The target is a YCII-related domain-containing protein.

Target sequence: MGSFSEVPLPDFIYLIHPLREGFFENPTEEENTAMEEHFQYLKTGMHTGQVVLAGPCLDDTFGLVVFQAQDETSAHAFMMEDPSIQKNVMMAELHPFRISLLGTR

Starting nanobody, numbered sequentially along its chain: EVQLQASGGGFVQPGGSLRLSCAASGYTGSIYAIGWFRQAPGKEREFVSAINLYGLGTTYYADSVKGRFTISRDNSKNTVYLQMNSLRAEDTATYYCAPFLRGSRVGGARGPDYWGQGTQVTVSS

Backbone model:
């Protein structure tokens, strides 16, 4: 059973960085709540197939989201809906990307 | 080393406007955004606005300034502007601009002592 709508969407990444210096050492309740909502946002995106992988650098340098969108405008909209960014906890940088290799764990 | 110079502050009546400038000099290849922060006496420094220096030039605004402030950049002059309209007494503060650096744990958290002096904005009737 085939699908005639199987043209792959372009890949993008966004990296997130905290805006406040004390975020990692002493997060506020508001910051913790925003990051919980951020996690749920990404879980929903993974469940729908839009998010390919996500996670933080364990040395605290950035968080990473690899995802798919139709174009840069759509990718930007997806990133800006992330609660961590909407609530001014995180700032992001968006980049077009290509998943050239994807392994299994 | 990158250096940022904030300017354009002044005295203005409520409802008035000011335009702040943040001029960048030096090597800027590690900067992905420039942001504005402000600090009133006795208060903690707070985020105001930021703009990405690549791609679509994504803009970010604190809720308290959305719809009143507009951030922009002039690529030819390595300058970021903050147009502040409909100013209110609570906007009175020293305004600082700061870089967001790739590879850093926290972008603008290094504060004005690291990136230079701020510019005073005073809104008074």

Every structure and binding outcome here is predicted rather than measured.

## Mutant 1: L56K+G103L

Q: The binder's L56, in CDR2, rests against target E72, while G103 in CDR3 grazes target T61. What does L56K+G103L do?

A: It is expected to hurt badly, so the parent sequence stays. No reliable binding pose emerges, leaving no contacts to explain why.

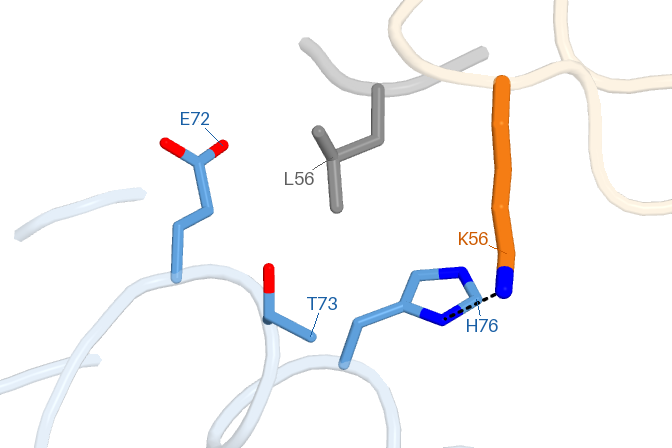
L56K near target E72, T73 and H76, with the old side chain gray, the new one orange and target residues blue. The close-ups each come from a single predicted structure, whose polar contacts are dashed; only those that persist from model to model count as bonds in the text.

## Mutant 2: Y54D+V106S

Q: Y54 in CDR2 lies against target E93 and H95, and V106 in CDR3 brushes target P18, L19 and F24. How does Y54D+V106S fare?

A: Predicted affinity is higher, and this becomes the parent sequence. D54 only skims target L94, and S106 skims P18, F24 and D60. These contacts don't explain the gain, though polar residues may suit such lightly engaged positions.

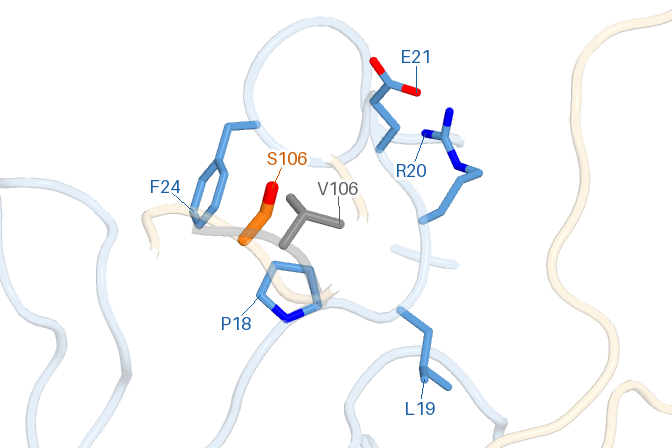
V106S beside target P18, L19 and F24.

## Mutant 3: L56M+R105Y

Q: L56 now touches target E72, H76 and L94, while R105 in CDR3 forms salt bridges with target E25 and D60. What follows from L56M+R105Y?

A: Predicted affinity drops, and neither substitution is kept. M56 retains only target H76, and Y105 lies against T61 and F62. A neutral ring cannot replace the salt bridges, which probably contributes.

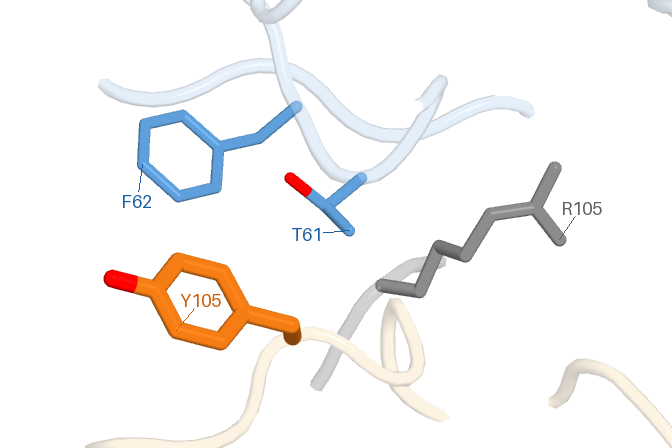
R105Y near target T61 and F62, with the old binder laid onto the new pose.

## Mutant 4: D54V+L56K

Q: D54 grazes target L94, which L56 contacts along with E72 and H76. What about D54V+L56K?

A: The pair is expected to hurt greatly and is dropped. The complex cannot be modelled with confidence. Both mutants with L56K end this way, suggesting that lysine fits poorly despite the nearby acidic target E72.

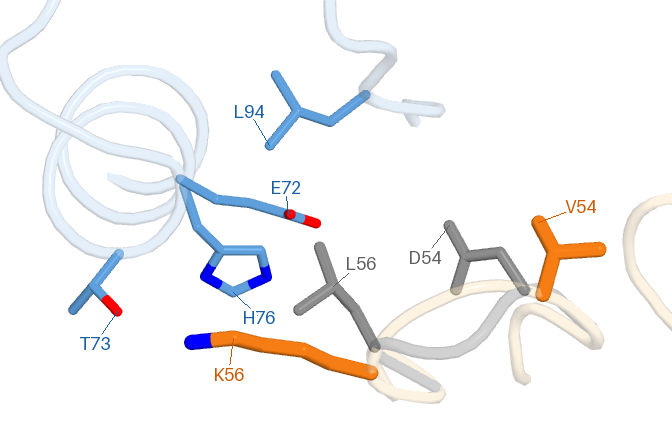
D54V+L56K near target E72, H76 and L94.

## Mutant 5: T58A+G107P

Q: T58 in CDR2 hydrogen-bonds to H76 and touches M80 on a target helix. G107 in CDR3 brushes target P18. How does T58A+G107P compare?

A: It has lower predicted affinity, so the parent sequence stands. A58 keeps target M80 but lacks the hydroxyl for the hydrogen bond, a plausible cost. P107 finds no stable partner, and binder R105 loses its salt bridge to target D60.

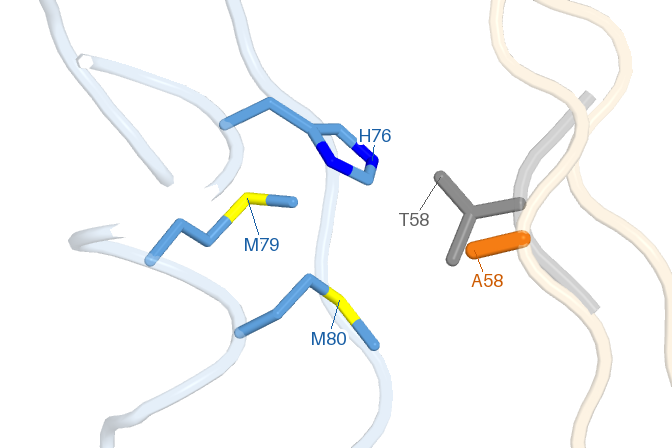
T58A beside target H76, M79 and M80.

## Mutant 6: Y32K+N52G

Q: Y32 in CDR1 hydrogen-bonds to target H17 and touches M91 and E93. N52 in CDR2 bonds to the backbone of target A92. What does Y32K+N52G change?

A: It is expected to hurt and is set aside. K32 keeps the bond to target H17 and pairs with E93 but leaves M91, while G52 makes no lasting contact. The new salt bridge may not repay those losses.

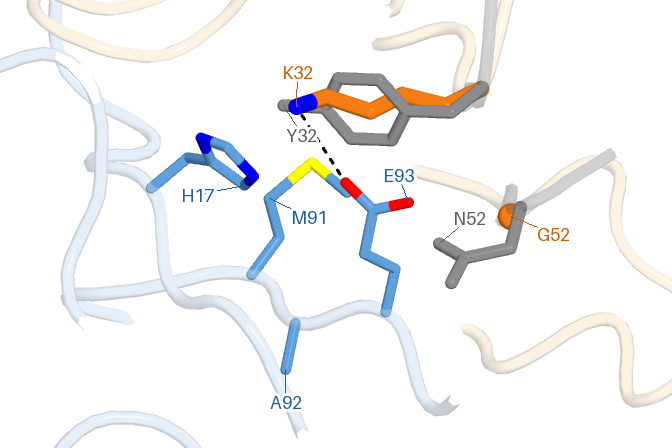
Y32K+N52G with target H17, M91, A92 and E93.

## Mutant 7: T58I+S106Y

Q: T58 engages target H76 and M80, whereas S106 only skims target P18, F24 and D60. What happens with the bulkier T58I+S106Y?

A: Predicted affinity is lower, leaving the parent sequence in place. Y106 spreads over target P18 and E21 through F24, hydrogen-bonding to E25 and the G22 backbone. I58 touches both helix residues but cannot hydrogen-bond to target H76, a loss that may outweigh the added contacts.

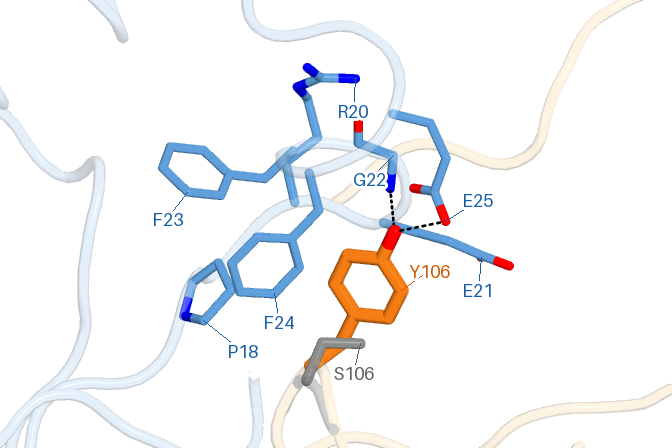
S106Y beside target P18 and R20 through E25.

## Mutant 8: F100Y+G107P

Q: In CDR3, F100 sits against target L19 and M91, and G107 grazes target P18. Where does F100Y+G107P lead?

A: It is expected to help, and both substitutions join the parent sequence. Y100 keeps the ring's contacts and adds a hydrogen bond to the target's L19 backbone. P107 meets target L19 and R20, and framework W115 reaches target E21. The added hydroxyl and a stiffer loop may both contribute, though G107P was also part of a setback alongside T58A.

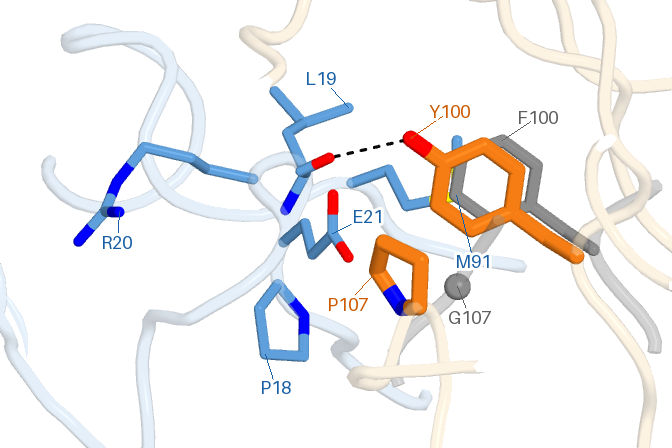
F100Y+G107P near target L19, R20, E21 and M91.

## Mutant 9: Y32V+L56F

Q: Y32 contacts target H17, M91 and E93, while L56 touches just target H76 in the current model. What comes of Y32V+L56F?

A: Predicted affinity rises, making this the parent sequence. V32 gives up target H17 but keeps M91 and E93. F56 spans target E72, H76 and L94, so its larger ring may better fill the space between helix and strand.

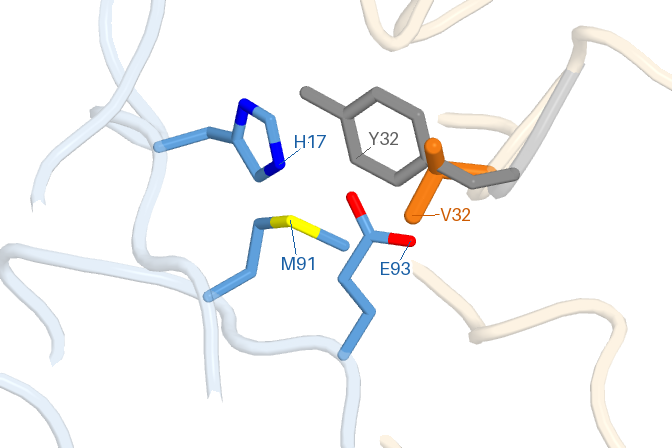
Y32V beside target H17, M91 and E93.

## Mutant 10: R105N+P107M

Q: R105 leans on target F24 and pairs with E25 and D60, and P107 now rests on target E21. How does R105N+P107M do?

A: The pair is expected to hurt and is not kept. M107 still touches target E21, but N105 merely brushes F24, D59, D60 and T61. Losing arginine's reach and charge is the likely cost.

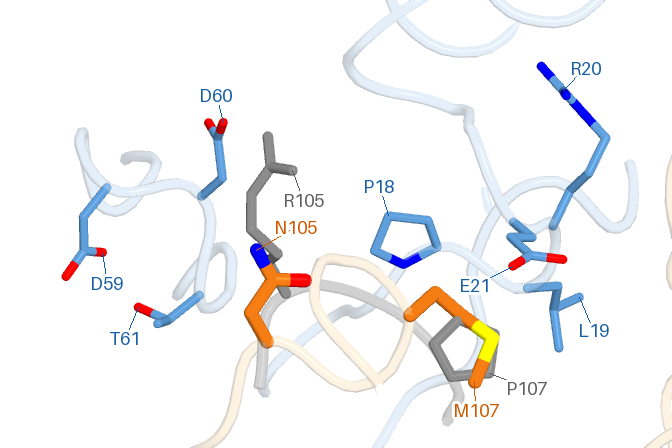
R105N+P107M near target E21, D59, D60 and T61.

## Mutant 11: F56T+T58L

Q: F56 covers target E72, H76 and L94, and T58 meets target H76 and M80. What is the effect of F56T+T58L?

A: Predicted affinity falls, so the parent sequence remains. T56 scarcely reaches target H76, and L58 keeps M80 without the H76 hydrogen bond. Both plausibly loosen the fit against the helix.

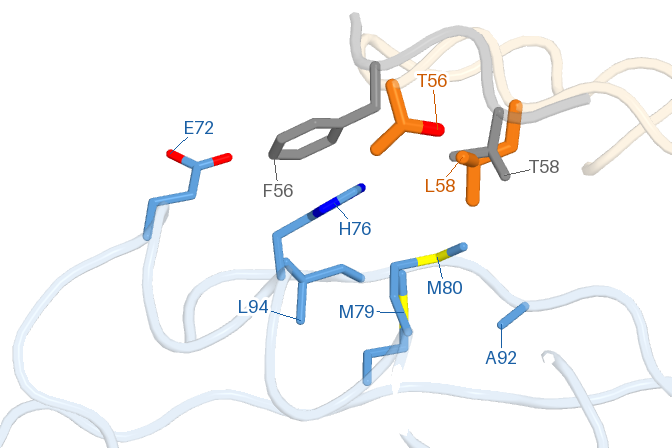
F56T+T58L with target E72, H76, M80 and L94.

## Mutant 12: F56T+Y100F

Q: F56 lies across target E72, H76 and L94, while Y100 touches target L19 and bonds to its backbone. What about F56T+Y100F?

A: Predicted affinity is much lower, and the mutant is discarded. T56 contacts only target H76. F100 touches target L19 and M91 but lacks the hydrogen bond. Losses at two separate patches may add up.

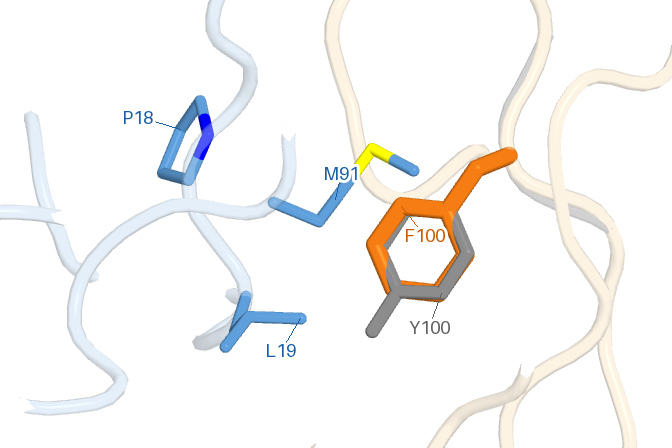
Y100F beside target P18, L19 and M91.

## Mutant 13: V32M+F56E

Q: V32 rests on target M91 and E93, and F56 on target E72, H76 and L94. How does V32M+F56E turn out?

A: It is expected to hurt, so nothing carries forward. M32 touches target H17 and E93, E56 hardly reaches target H76, and binder T58 loses its hydrogen bond. An acid probably sits poorly near target E72, and binder D54 now lies close to the like-charged target E93.

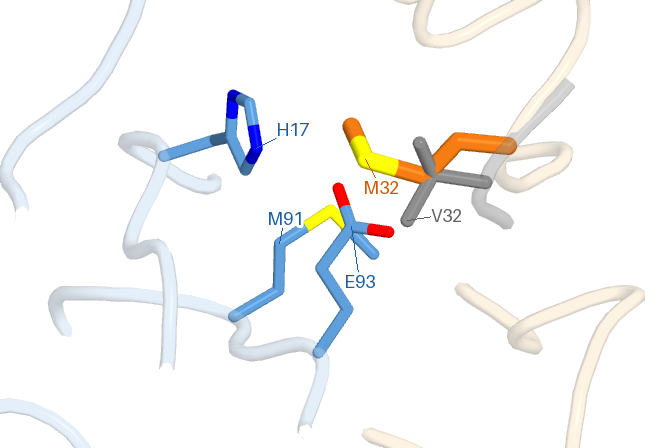
V32M near target H17, M91 and E93.

## Mutant 14: F56L+P107K

Q: F56 meets target E72, H76 and L94, and P107 meets target E21. What does F56L+P107K bring?

A: Predicted affinity falls sharply, and the parent sequence holds. L56 keeps the same partners, but K107 only grazes target E25. The binder shifts, and its R105 loses contact with target F24 and the salt bridge to E25. That hints at a disturbed CDR3.

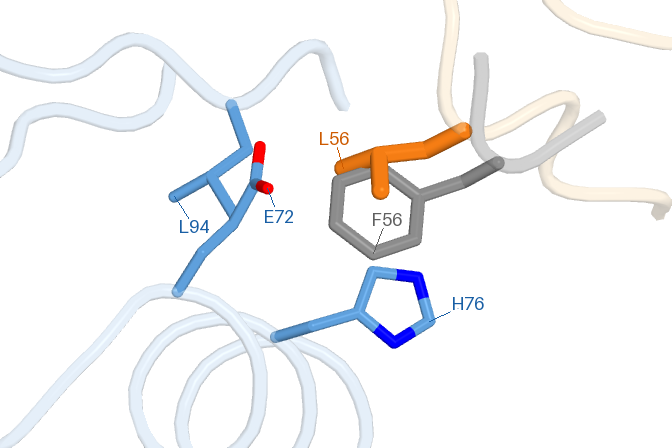
F56L beside target E72, H76 and L94.

## Mutant 15: F56L+Y100L

Q: With F56 against target E72, H76 and L94, and Y100 bonded to target L19, what does F56L+Y100L do?

A: Predicted affinity is about unchanged, and the parent sequence is retained. L56 touches only target E72, while L100 moves to H17 and M91. New contacts may compensate, including a backbone hydrogen bond from binder S104 to target H17. Since F56L is tolerated here, P107K looks the likelier problem in the previous mutant.

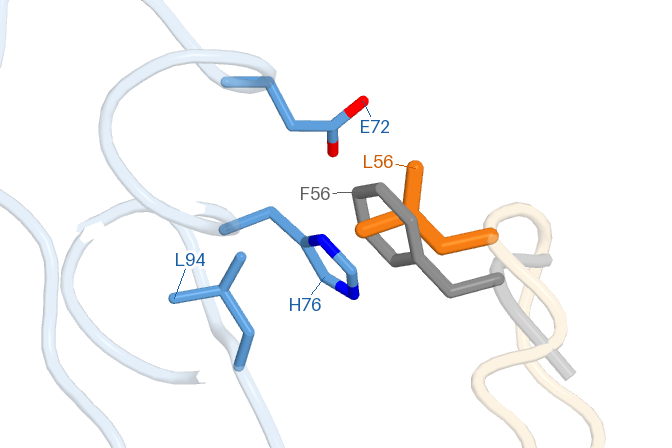
F56L with target E72, H76 and L94.

## Mutant 16: A33T+Y100N

Q: A33 in CDR1 brushes target M91, and Y100 engages target L19. How does A33T+Y100N fare?

A: It is expected to hurt substantially and is dropped. T33 settles against target M91, but N100 only skims H17 and M91. Framework R45 and W115 both lose target E21. Given the leucine result, position 100 may need hydrophobic bulk, although A33T could share the blame.

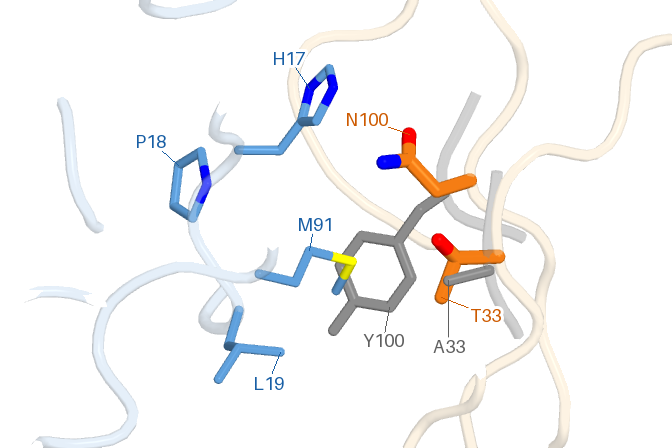
A33T+Y100N near target H17, L19 and M91.

## Mutant 17: V32Y+F56T

Q: V32 touches target M91 and E93, and F56 touches target E72, H76 and L94. What results from V32Y+F56T?

A: Predicted affinity is far lower, so neither substitution stays. Y32 regains its hydrogen bond to target H17, while T56 keeps only H76. Every mutant containing F56T has lost ground, suggesting that threonine is too small or polar here.

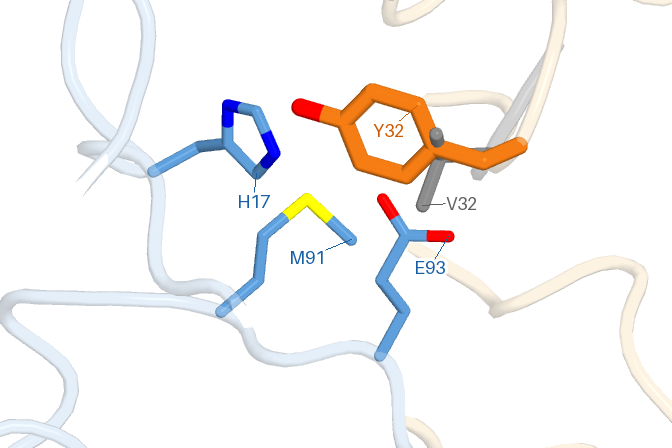
V32Y beside target H17, M91 and E93.

## Mutant 18: D54Y+T58L

Q: D54 has no consistent partner, while T58 bonds to target H76 and touches M80. What happens with D54Y+T58L?

A: The pair is expected to hurt severely and is not adopted. Y54 just brushes target E93 and H95, and L58 keeps only M80. The lost hydrogen bond is again a suspect, and undoing Y54D may add to the cost.

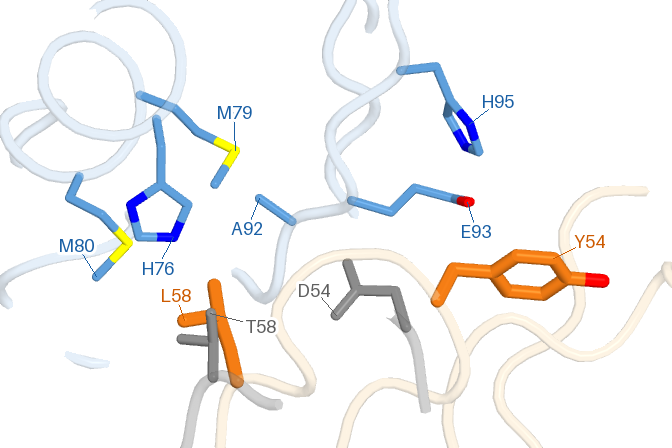
D54Y+T58L near target H76, M80, E93 and H95.

## The final design

The best design is mutant 9, carrying Y32V+Y54D+L56F+F100Y+V106S+G107P, with predicted affinity far above the starting nanobody's.

Final sequence: EVQLQASGGGFVQPGGSLRLSCAASGYTGSIVAIGWFRQAPGKEREFVSAINLDGFGTTYYADSVKGRFTISRDNSKNTVYLQMNSLRAEDTATYYCAPYLRGSRSPGARGPDYWGQGTQVTVSS

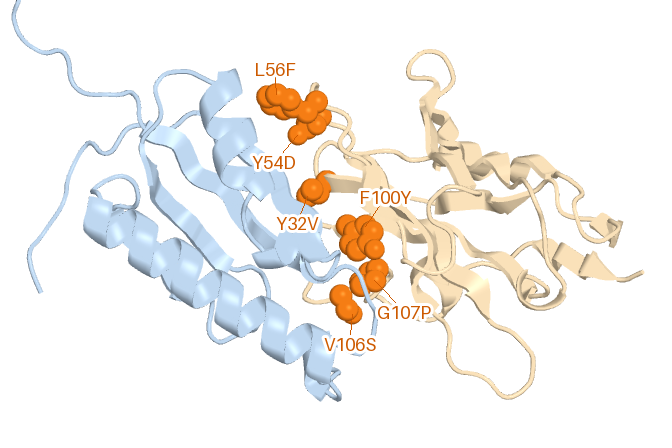
The final complex, with the target pale blue, the binder pale orange and side chains that differ from the start as orange spheres.

## What this target wants

Substitutions came in pairs, so preferences at single positions are inferences. In CDR2, the predictions favor a large hydrophobic residue at 56, especially phenylalanine, against target E72, H76 and L94. They also favor threonine at 58, which can hydrogen-bond to target H76 while touching M80.

In CDR3, they favor arginine at 105 for the acidic target E25 and D60, and hydrophobic bulk at 100. Tyrosine there also bonds to the target's L19 backbone, though leucine appears tolerated. Proline at 107 fits beside target E21, which framework R45 and W115 also engage.

Along the target strand from M91 to E93, binder N52 and Y60 hydrogen-bond to the A92 backbone, V32 supplies a compact nonpolar contact, and R102 pairs with E93. Small polar residues appear sufficient at binder positions 54 and 106.

The predictions argue against charged residues or threonine at 56, losing the hydroxyl at 58, a small polar residue at 100, a neutral one at 105 and lysine at 107. In these models, extra contacts elsewhere seldom make up for losing one of the main anchors.